The binder covers a mostly helical patch on the response regulator MprA from Pirellulaceae. Leucines and a tyrosine form the middle of this surface, with acidic residues at one end, arginines and a lysine at the other, and a proline-bearing loop alongside.

Target sequence: MNTILLIDDDELDQYLCSRVFKRSGLSLNLLTASDGVEALELLSDTERCPDLILLDINMPRMNGLEFLTEFSKFEHRDLPVIVMLTSSDQRSDREAAMKHPAVKDYFLKPLCKEMIEKLVSLVQAAKADVEAKEQE

Starting design, a 70-residue minibinder: SSEAEREAEQARKVAEIEERAKEILARGPSEEDLEELYKMFLSIVDDDNEEGVVKIYRLIKEVKRRLRQQ

The two are predicted to dock like this:
């Protein structure tokens, strides 16, 4: 897991996520986008493909569920893995997000150390699938 | 002794921010209040005091929530 895109409009959440990743000891690159529109612009750059997207729901301009709708129009791939990181505990939001095949899990804020281990595992599994397909 | 001094200083910073956030919540927050709290959070965000950092994070989220509701 080398590159993470955090999509979240709240600077406080961005600071906290940065802290948690710094304290994990992982060598990684953390990119940020403040809404779905900025995120889609970053993702259009094929040289800046993240391994993992952490996606909030409540954002201005393009919220997280709208972002997933636009992202689903891209060709299906094993990477990036998407994990929701949001304050919403509503069942309808969880069900809507988890319908997207790239979305692998749904976490409630704040990001914590235990979640890092799950994120690494999800990305490693997705990378293994990519490598297996390339060897066929 | 230097570890105990560092821990005490970290706890004092958290207590100061907590008191400030509670004062703001009691009188009704403004955008300027939220900006002040963000700056204060930055002073502790890299401290070893995980419990304190998360406590202040949650208080500031509540201040923001109240500001949006006004």
């Amino acid at each position: 897991m080398n590159t993470i895109l955090l999509i979240d409009d709240d600077e406080l959440d961005q600071y906290l996520c940065s802290r948690v990743f710094k304290r994990s000891g992982l060598s990684l690159n953390l990119l940020t986008a403040s809404d779905g529109v900025e995120a889609l612009e970053l993702l259009s750059d094929t040289e800046r493909c993240p391994d993992l997207i952490l996606l909030d729901i409540n954002m201005p301009r393009m919220n997280g569920l709208e972002f997933l709708t636009e992202f689903s129009k891209f060709e299906h791939r094993d990477l990036p893995v998407i994990v929701m990181l949001t304050s919403s505990d509503q069942r309808s939001d969880r069900e809507a997000a988890m319908k997207h095949p790239a979305v692998k899990d749904y976490f409630l804020k704040p990001l914590c150390k235990e979640m890092i281990e799950k994120l690494v595992s999800l990305v490693q599994a997705a990378k293994a699938d990519v490598e297996a397909k390339e060897q066929e | 002794s230097s570890e105990a001094e560092r821990e005490a200083e970290q706890a004092r910073k958290v207590a100061e921010i907590e008191e400030r956030a509670k004062e703001i919540l009691a009188r009704g927050p403004s955008e300027e209040d939220l900006e002040e709290l963000y700056k204060m959070f930055l002073s502790i965000v890299d401290d070893d005091n995980e419990e304190g950092v998360v406590k202040i994070y949650r208080l500031i989220k509540e201040v923001k929530r109240r500001l949006r509701q006004q």

Every structure and outcome here is computed, and none is measured in a laboratory. The binder meets the target through its second and third helices and the loop between them. Each step mutates the best design so far, called the reference, and is compared with it.

Step 1. Does F41H/K61T favour binding or disfavour it?

Prediction: It strongly disfavours it. In the binder's second helix, Phe41 packs on target Leu12 and Tyr15, whereas the more polar His41 only grazes Leu12 and Leu16. In the third helix, Lys61 forms salt bridges with target Asp10 and Asp13, while Thr61 holds no lasting contact. The binder also shifts position. Lost packing and lost charge pairing could both contribute.

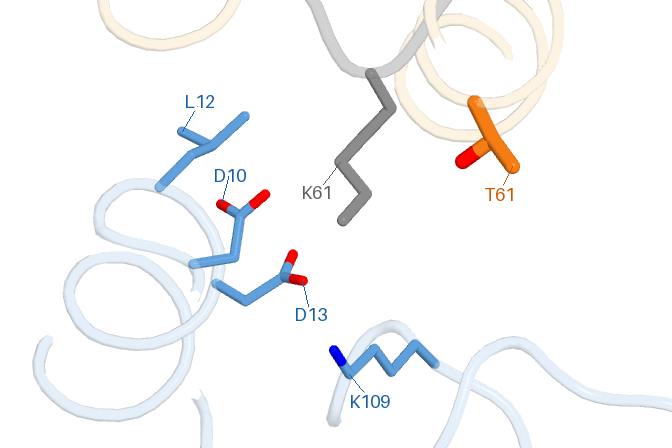
K61T near target Asp10, Leu12, Asp13 and Lys109, with the old side chain in gray, the new one in orange and target residues in blue. These views use one predicted model apiece and draw its polar contacts as dashes; the text goes by what most predictions agree on, which may be fewer bonds.

Step 2. For binding, is E50D an improvement or a regression?

Prediction: An improvement. In the binder's third helix, Glu50 pairs with target Arg19. Asp50 keeps that salt bridge and also engages target Arg23. The charge is unchanged, so the shorter side chain probably places it better between the arginines. E50D enters the reference.

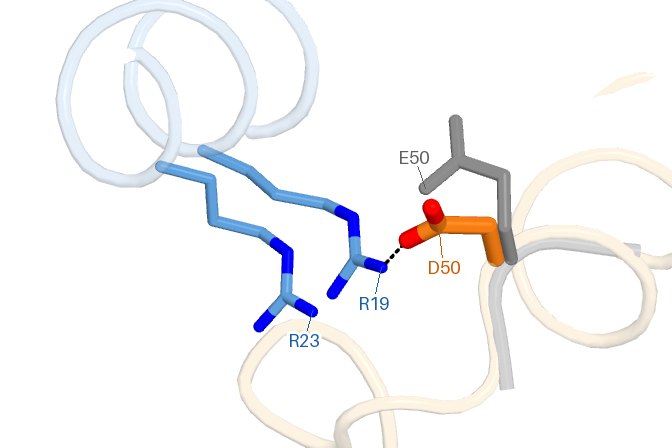
E50D with target Arg19 and Arg23.

Step 3. What is the call on V45L/V54L: keep, cut or indifferent?

Prediction: Keep; binding improves. Leu45, in the binder's second helix, repeats what valine does, packing on target Tyr15 and Arg19 with a backbone hydrogen bond to Arg19. In the third helix, Val54 has no stable contact, but the longer Leu54 reaches target Pro110 as binder Arg58 loses its packing there. The new nonpolar contact may help, though this step cannot separate the mutations. Both are carried forward.

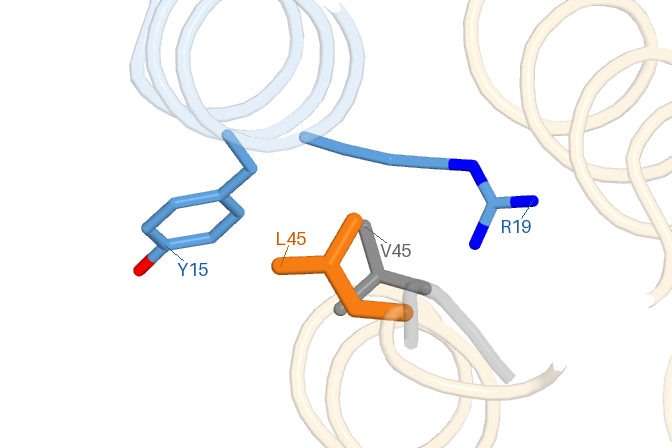
V45L with target Tyr15 and Arg19.

Step 4. After Y38F, does binding go down, go up or stay level?

Prediction: It stays level. Tyr38, in the binder's second helix, hydrogen-bonds to target Asp10 and packs on Glu11 and Leu12. Phe38 lacks the hydroxyl for that bond, but keeps the packing and takes over contact with target Tyr15 from binder Phe41. The hydrogen bond appears dispensable. The reference keeps tyrosine.

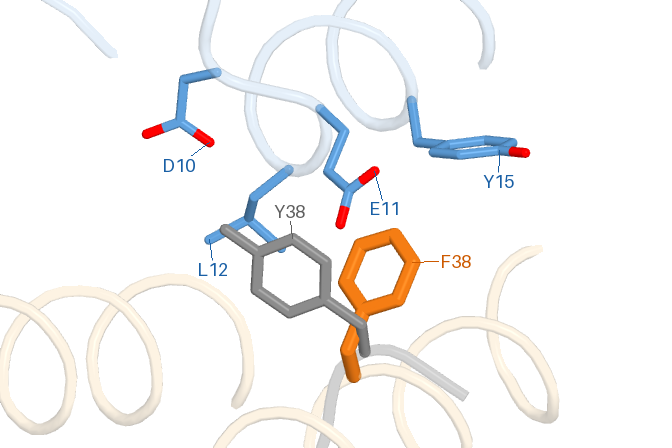
Y38F with target Asp10, Glu11, Leu12 and Tyr15.

Step 5. Where does R58Y stand relative to the reference in binding?

Prediction: Level with it. Arg58, in the binder's third helix, now only brushes target Pro110. Tyr58 packs against the proline, as aromatic rings often do, but binder Leu54 loses its own contact there. One contact seems to replace another, and the mutation is not adopted.

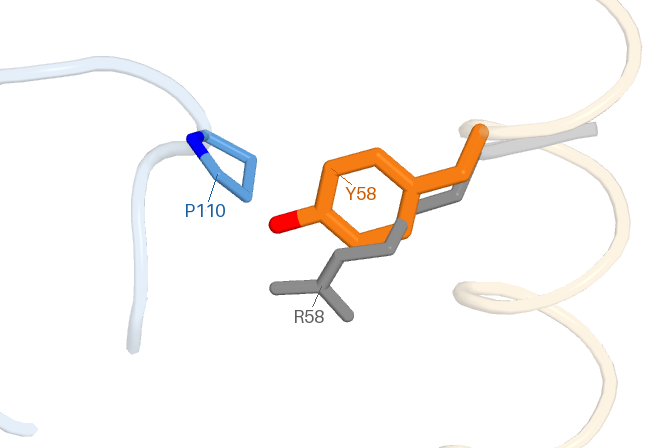
R58Y with target Pro110.

Step 6. Good or bad for binding: S30T/Y38F?

Prediction: Neither. Binder position 30 lies in a loop and has no persistent target contact as serine or threonine. Phe38 again gives up the hydrogen bond to target Asp10 and replaces binder Phe41 against Tyr15. The reference is unchanged.

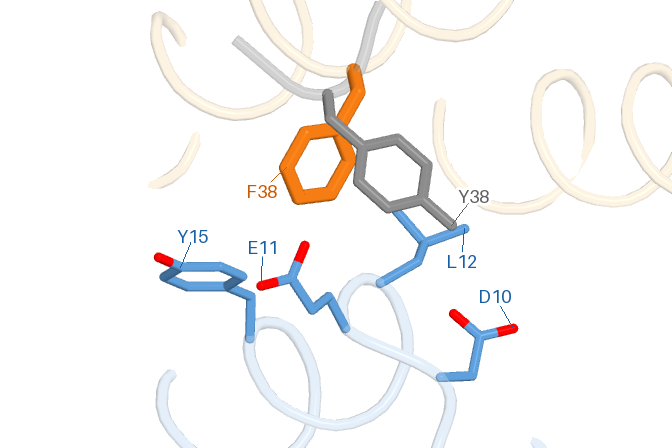
Y38F with target Asp10, Glu11, Leu12 and Tyr15.

Step 7. Is binding favoured or disfavoured by D46T?

Prediction: Disfavoured. In the reference, Asp46 in the binder's connecting loop forms a salt bridge with target Lys22. Neutral Thr46 instead makes a backbone hydrogen bond to target Arg19. The pose moves, taking binder Phe41 and Leu45 off target Tyr15 and onto Leu16. The aspartate may help hold the binder in register.

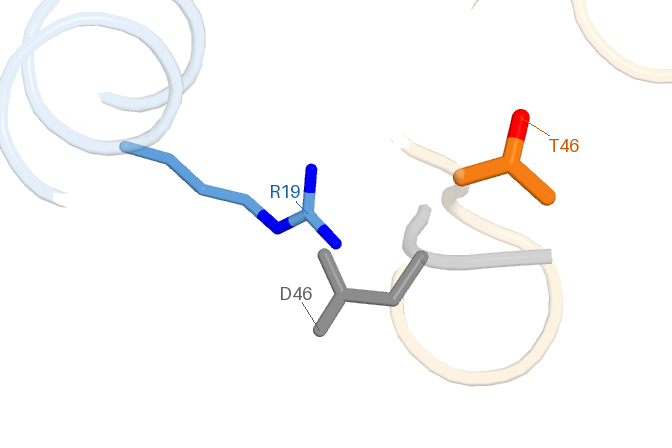
D46T with target Arg19, the old binder laid onto the new pose.

Step 8. Is D50Y an improvement or a regression in binding?

Prediction: A large regression. Binder Tyr50 packs on target Val20 and Arg23 and hydrogen-bonds to the backbone of Leu111, but the salt bridges from Asp50 to target Arg19 and Arg23 disappear. Binder Tyr38 also loses its bond to target Asp10. Beside these arginines, negative charge seems worth more than the added packing.

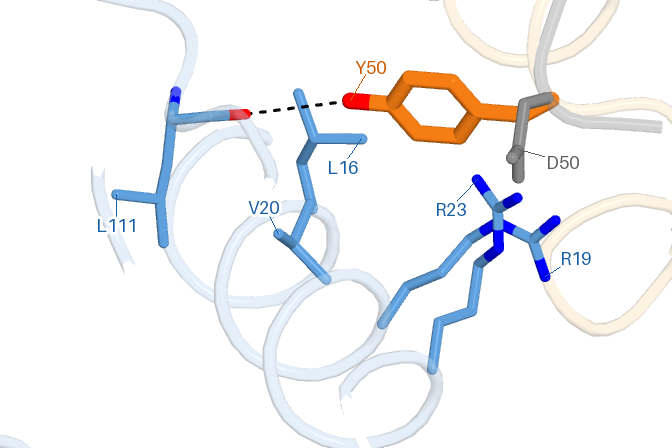
D50Y with target Leu16, Arg19, Val20, Arg23 and Leu111.

Step 9. Judged on binding, is L45V a keep, a cut or a matter of indifference?

Prediction: Indifferent; binding is flat. Binder Val45 preserves the packing on target Tyr15 and Arg19 and the backbone hydrogen bond to Arg19. Because this undoes half of step 3 at no evident cost, Leu54 is the likelier source of that gain. Leu45 stays in the reference.

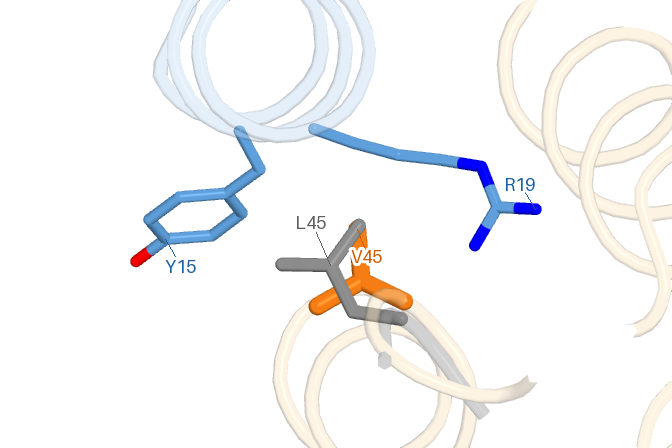
L45V with target Tyr15 and Arg19.

Step 10. Which way does binding move after Y38F/L67V?

Prediction: It stays about where it is. Position 67, late in the binder's third helix, has no lasting target contact with either side chain. Binder Phe38 makes its familiar exchange, losing the bond to target Asp10 and gaining packing on Tyr15. Neither mutation is retained.

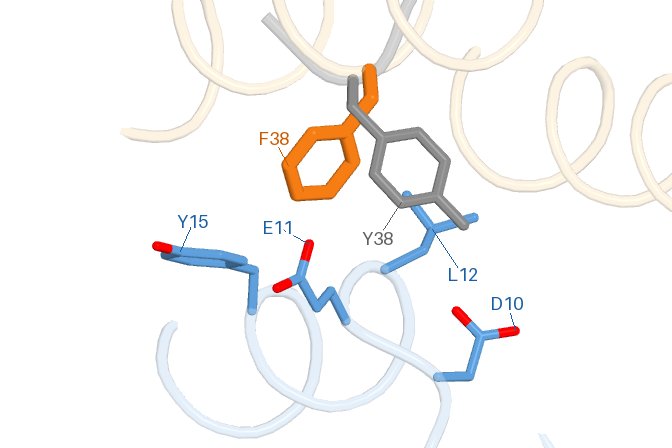
Y38F with target Asp10, Glu11, Leu12 and Tyr15.

Step 11. In binding, is F41Y ahead of the reference, behind it or level?

Prediction: Far behind. Binder Tyr41 packs on target Leu12 and Tyr15 just as Phe41 does. Binder Tyr38 loses its bond to target Asp10, but Y38F tolerates that loss, so the contacts do not explain the drop. Possibly a polar group is costly in this nonpolar spot, which would also fit His41 in step 1.

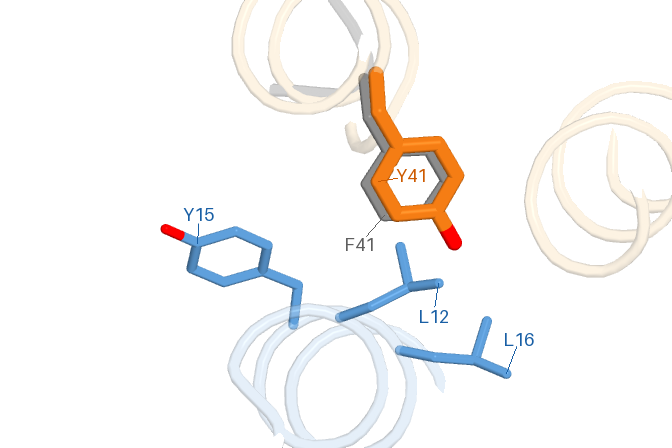
F41Y with target Leu12, Tyr15 and Leu16.

Step 12. Is L42A/N49Q good or bad for binding?

Prediction: Very bad. Leu42, in the binder's second helix, packs on target Tyr15, which the small Ala42 hardly reaches. In the binder's loop, Asn49 only skims target Arg19, whereas Gln49 hydrogen-bonds to the backbone of target Leu108 and Pro110 and packs on Cys112. The pose shifts, and binder Phe41 leaves target Leu12 and Tyr15 for Leu16. The new bonds apparently cannot offset the disturbed packing, though neither mutation can be singled out.

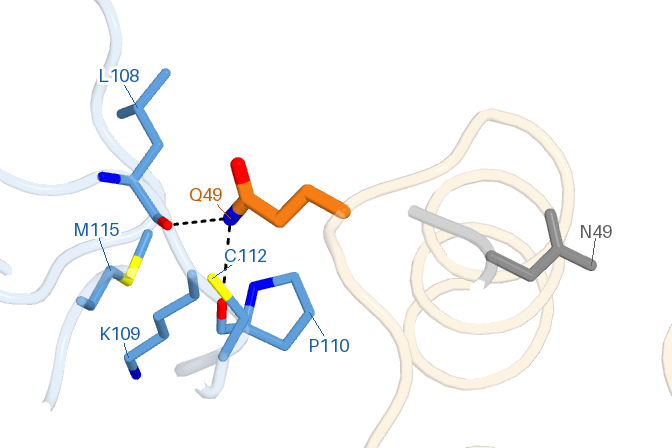
N49Q with target Leu108, Lys109, Pro110, Cys112 and Met115, the old binder laid onto the new pose.

Step 13. Does D46G work for binding or against it?

Prediction: Strongly against it. Like threonine, binder Gly46 trades the salt bridge with target Lys22 for a backbone hydrogen bond to Arg19, and binder Phe41 and Leu45 again slide from target Tyr15 to Leu16. The repeated shift supports an anchoring role for the aspartate. Glycine's flexibility may explain the larger penalty.

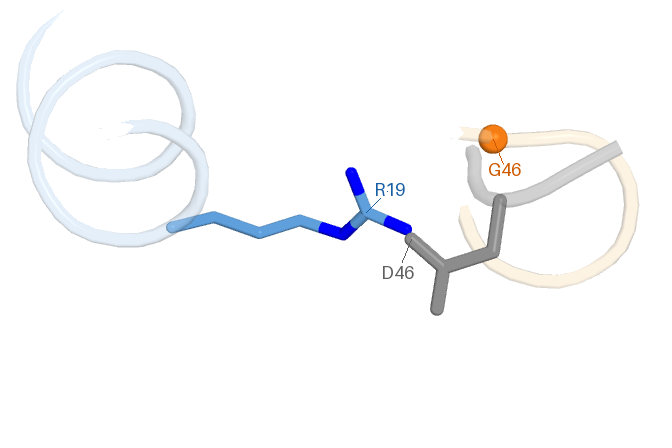
D46G with target Arg19, the old binder laid onto the new pose.

Step 14. Does D47F/R58Y mark an improvement or a regression in binding?

Prediction: Neither; it performs on par. Binder loop residue 47 hydrogen-bonds to target Arg19 through its backbone, which phenylalanine can do as well as aspartate. Binder Tyr58 again packs on target Pro110 without evident benefit. The reference stands.

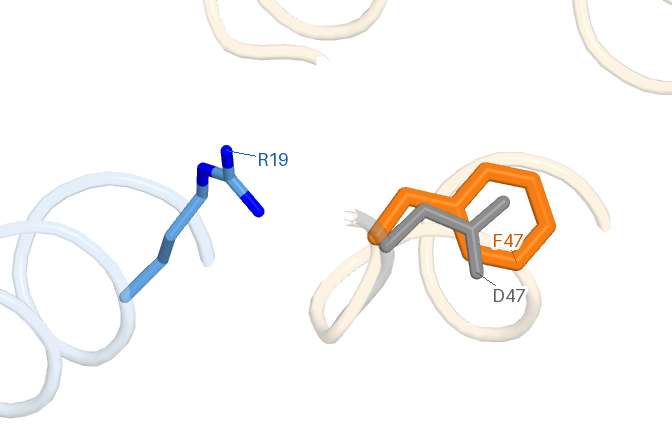
D47F with target Arg19.

Step 15. Keep, cut or indifferent: F41Y/Y57L?

Prediction: Cut; binding worsens sharply. In the reference, Tyr57 in the binder's third helix packs on target Leu12, Asp13, Leu16 and Pro110 and hydrogen-bonds to Asp13, while binder Phe41 rests on Leu12 and Tyr15. The variant cannot be placed reliably on the target, so its contacts are unknown. Leucine lacks tyrosine's ring and hydroxyl, but F41Y alone is already very damaging, leaving the cost of Y57L uncertain.

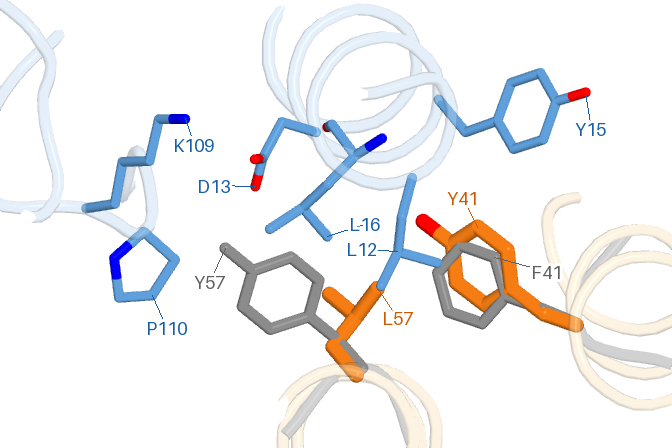
Y57L/F41Y with target Leu12, Asp13, Tyr15, Leu16, Lys109 and Pro110, the variant laid onto the earlier design's pose.

Step 16. With K61Y, does binding fall, rise or hold steady?

Prediction: It falls. Binder Lys61 pairs with target Asp10 and Asp13 and packs on Leu12, despite lying near the like-charged Lys109. Tyr61 replaces all this with a hydrogen bond to target Ser87. The acidic pair probably needs a positive partner, consistent with step 1.

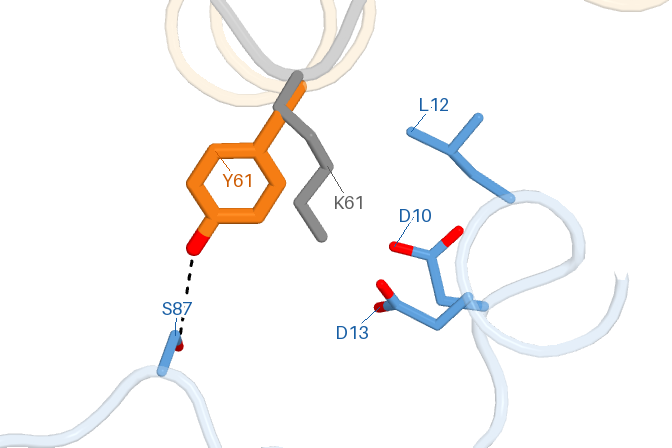
K61Y with target Asp10, Leu12, Asp13 and Ser87.

Step 17. Where does L42A/K61E place in binding, relative to the reference?

Prediction: Behind it. This time binder Ala42 still packs on target Tyr15. Binder Glu61 keeps contact with target Leu12 but puts negative charge beside Asp10 and Asp13, where lysine forms salt bridges. Repulsion is a plausible cause, although the smaller side chain at 42 may share responsibility.

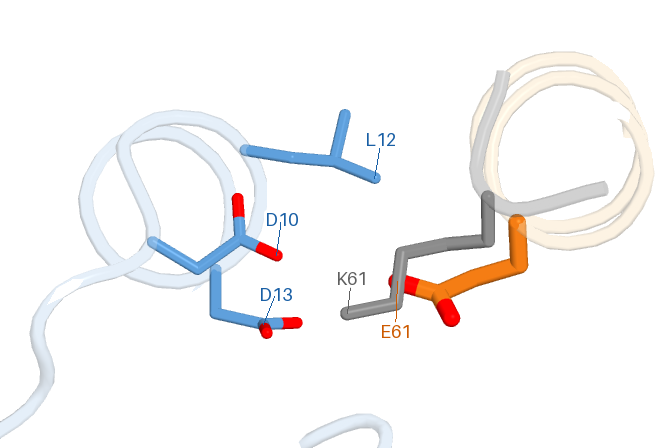
K61E with target Asp10, Leu12 and Asp13.

Step 18. Good or bad for binding: L42Y/K64I?

Prediction: Bad. Binder Tyr42 packs on target Tyr15, as leucine does. In the binder's third helix, Lys64 forms a salt bridge with target Asp10, while Ile64 makes only glancing contact with Asp10 and Leu12. Binder Tyr38 loses its bond to Asp10 too. The missing charge could account for the decline, but the bulkier Tyr42 cannot be excluded.

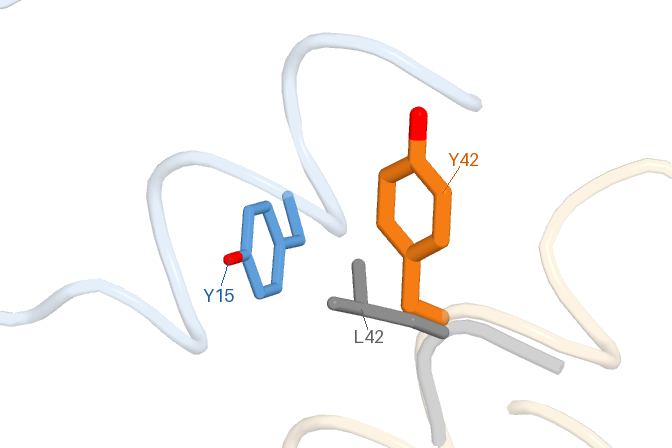
L42Y with target Tyr15.

Step 19. Does I60F favour binding or disfavour it?

Prediction: It disfavours it. Position 60, in the binder's third helix, packs on target Leu12 as either isoleucine or phenylalanine. Binder Tyr38 loses its seemingly dispensable bond to target Asp10, so the contacts offer little explanation. The larger ring may crowd the residues gathered around Leu12.

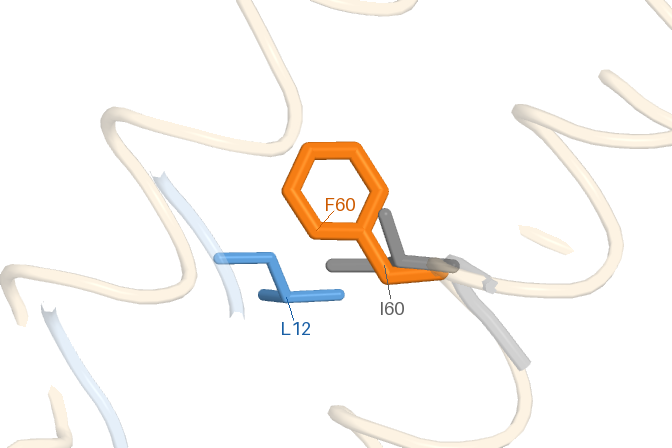
I60F with target Leu12.

The best design overall is the reference from step 3, which carries V45L/E50D/V54L. Its interface is modelled with confidence, and it is predicted to bind far better than the starting design.

Final design: SSEAEREAEQARKVAEIEERAKEILARGPSEEDLEELYKMFLSILDDDNDEGVLKIYRLIKEVKRRLRQQ

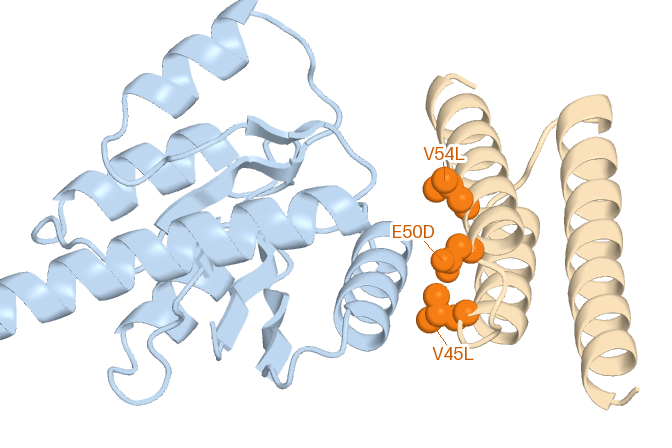
The whole final complex, with the target in pale blue, the binder in pale orange and the side chains that differ from the start as orange spheres.

For this target, the predictions favour a nonpolar centre flanked by complementary charges. Over target Leu12 and Tyr15, they favour binder Phe41 and Ile60, with leucine or valine at 45 and tyrosine or phenylalanine at 38. Binder Leu54 appears useful against target Pro110, whereas a tyrosine at 58 adds nothing evident. Binder Leu42 and Tyr57 are prudent to retain, although neither is mutated alone.

At the target's basic end, the predictions favour binder Asp46 facing Lys22 and Asp50 facing Arg19 and Arg23; binder Asp48 also pairs with Arg23 but is untested. At the acidic end, they favour binder Lys61 against Asp10 and Asp13 and, less certainly, Lys64 against Asp10. Binder positions 30, 47 and 67 tolerate the substitutions tried. The changes to avoid, by these predictions, are a polar ring at 41, a bulky ring at 60, and removal or reversal of the charges at 46, 50 and 61, even when a new hydrogen bond forms in exchange.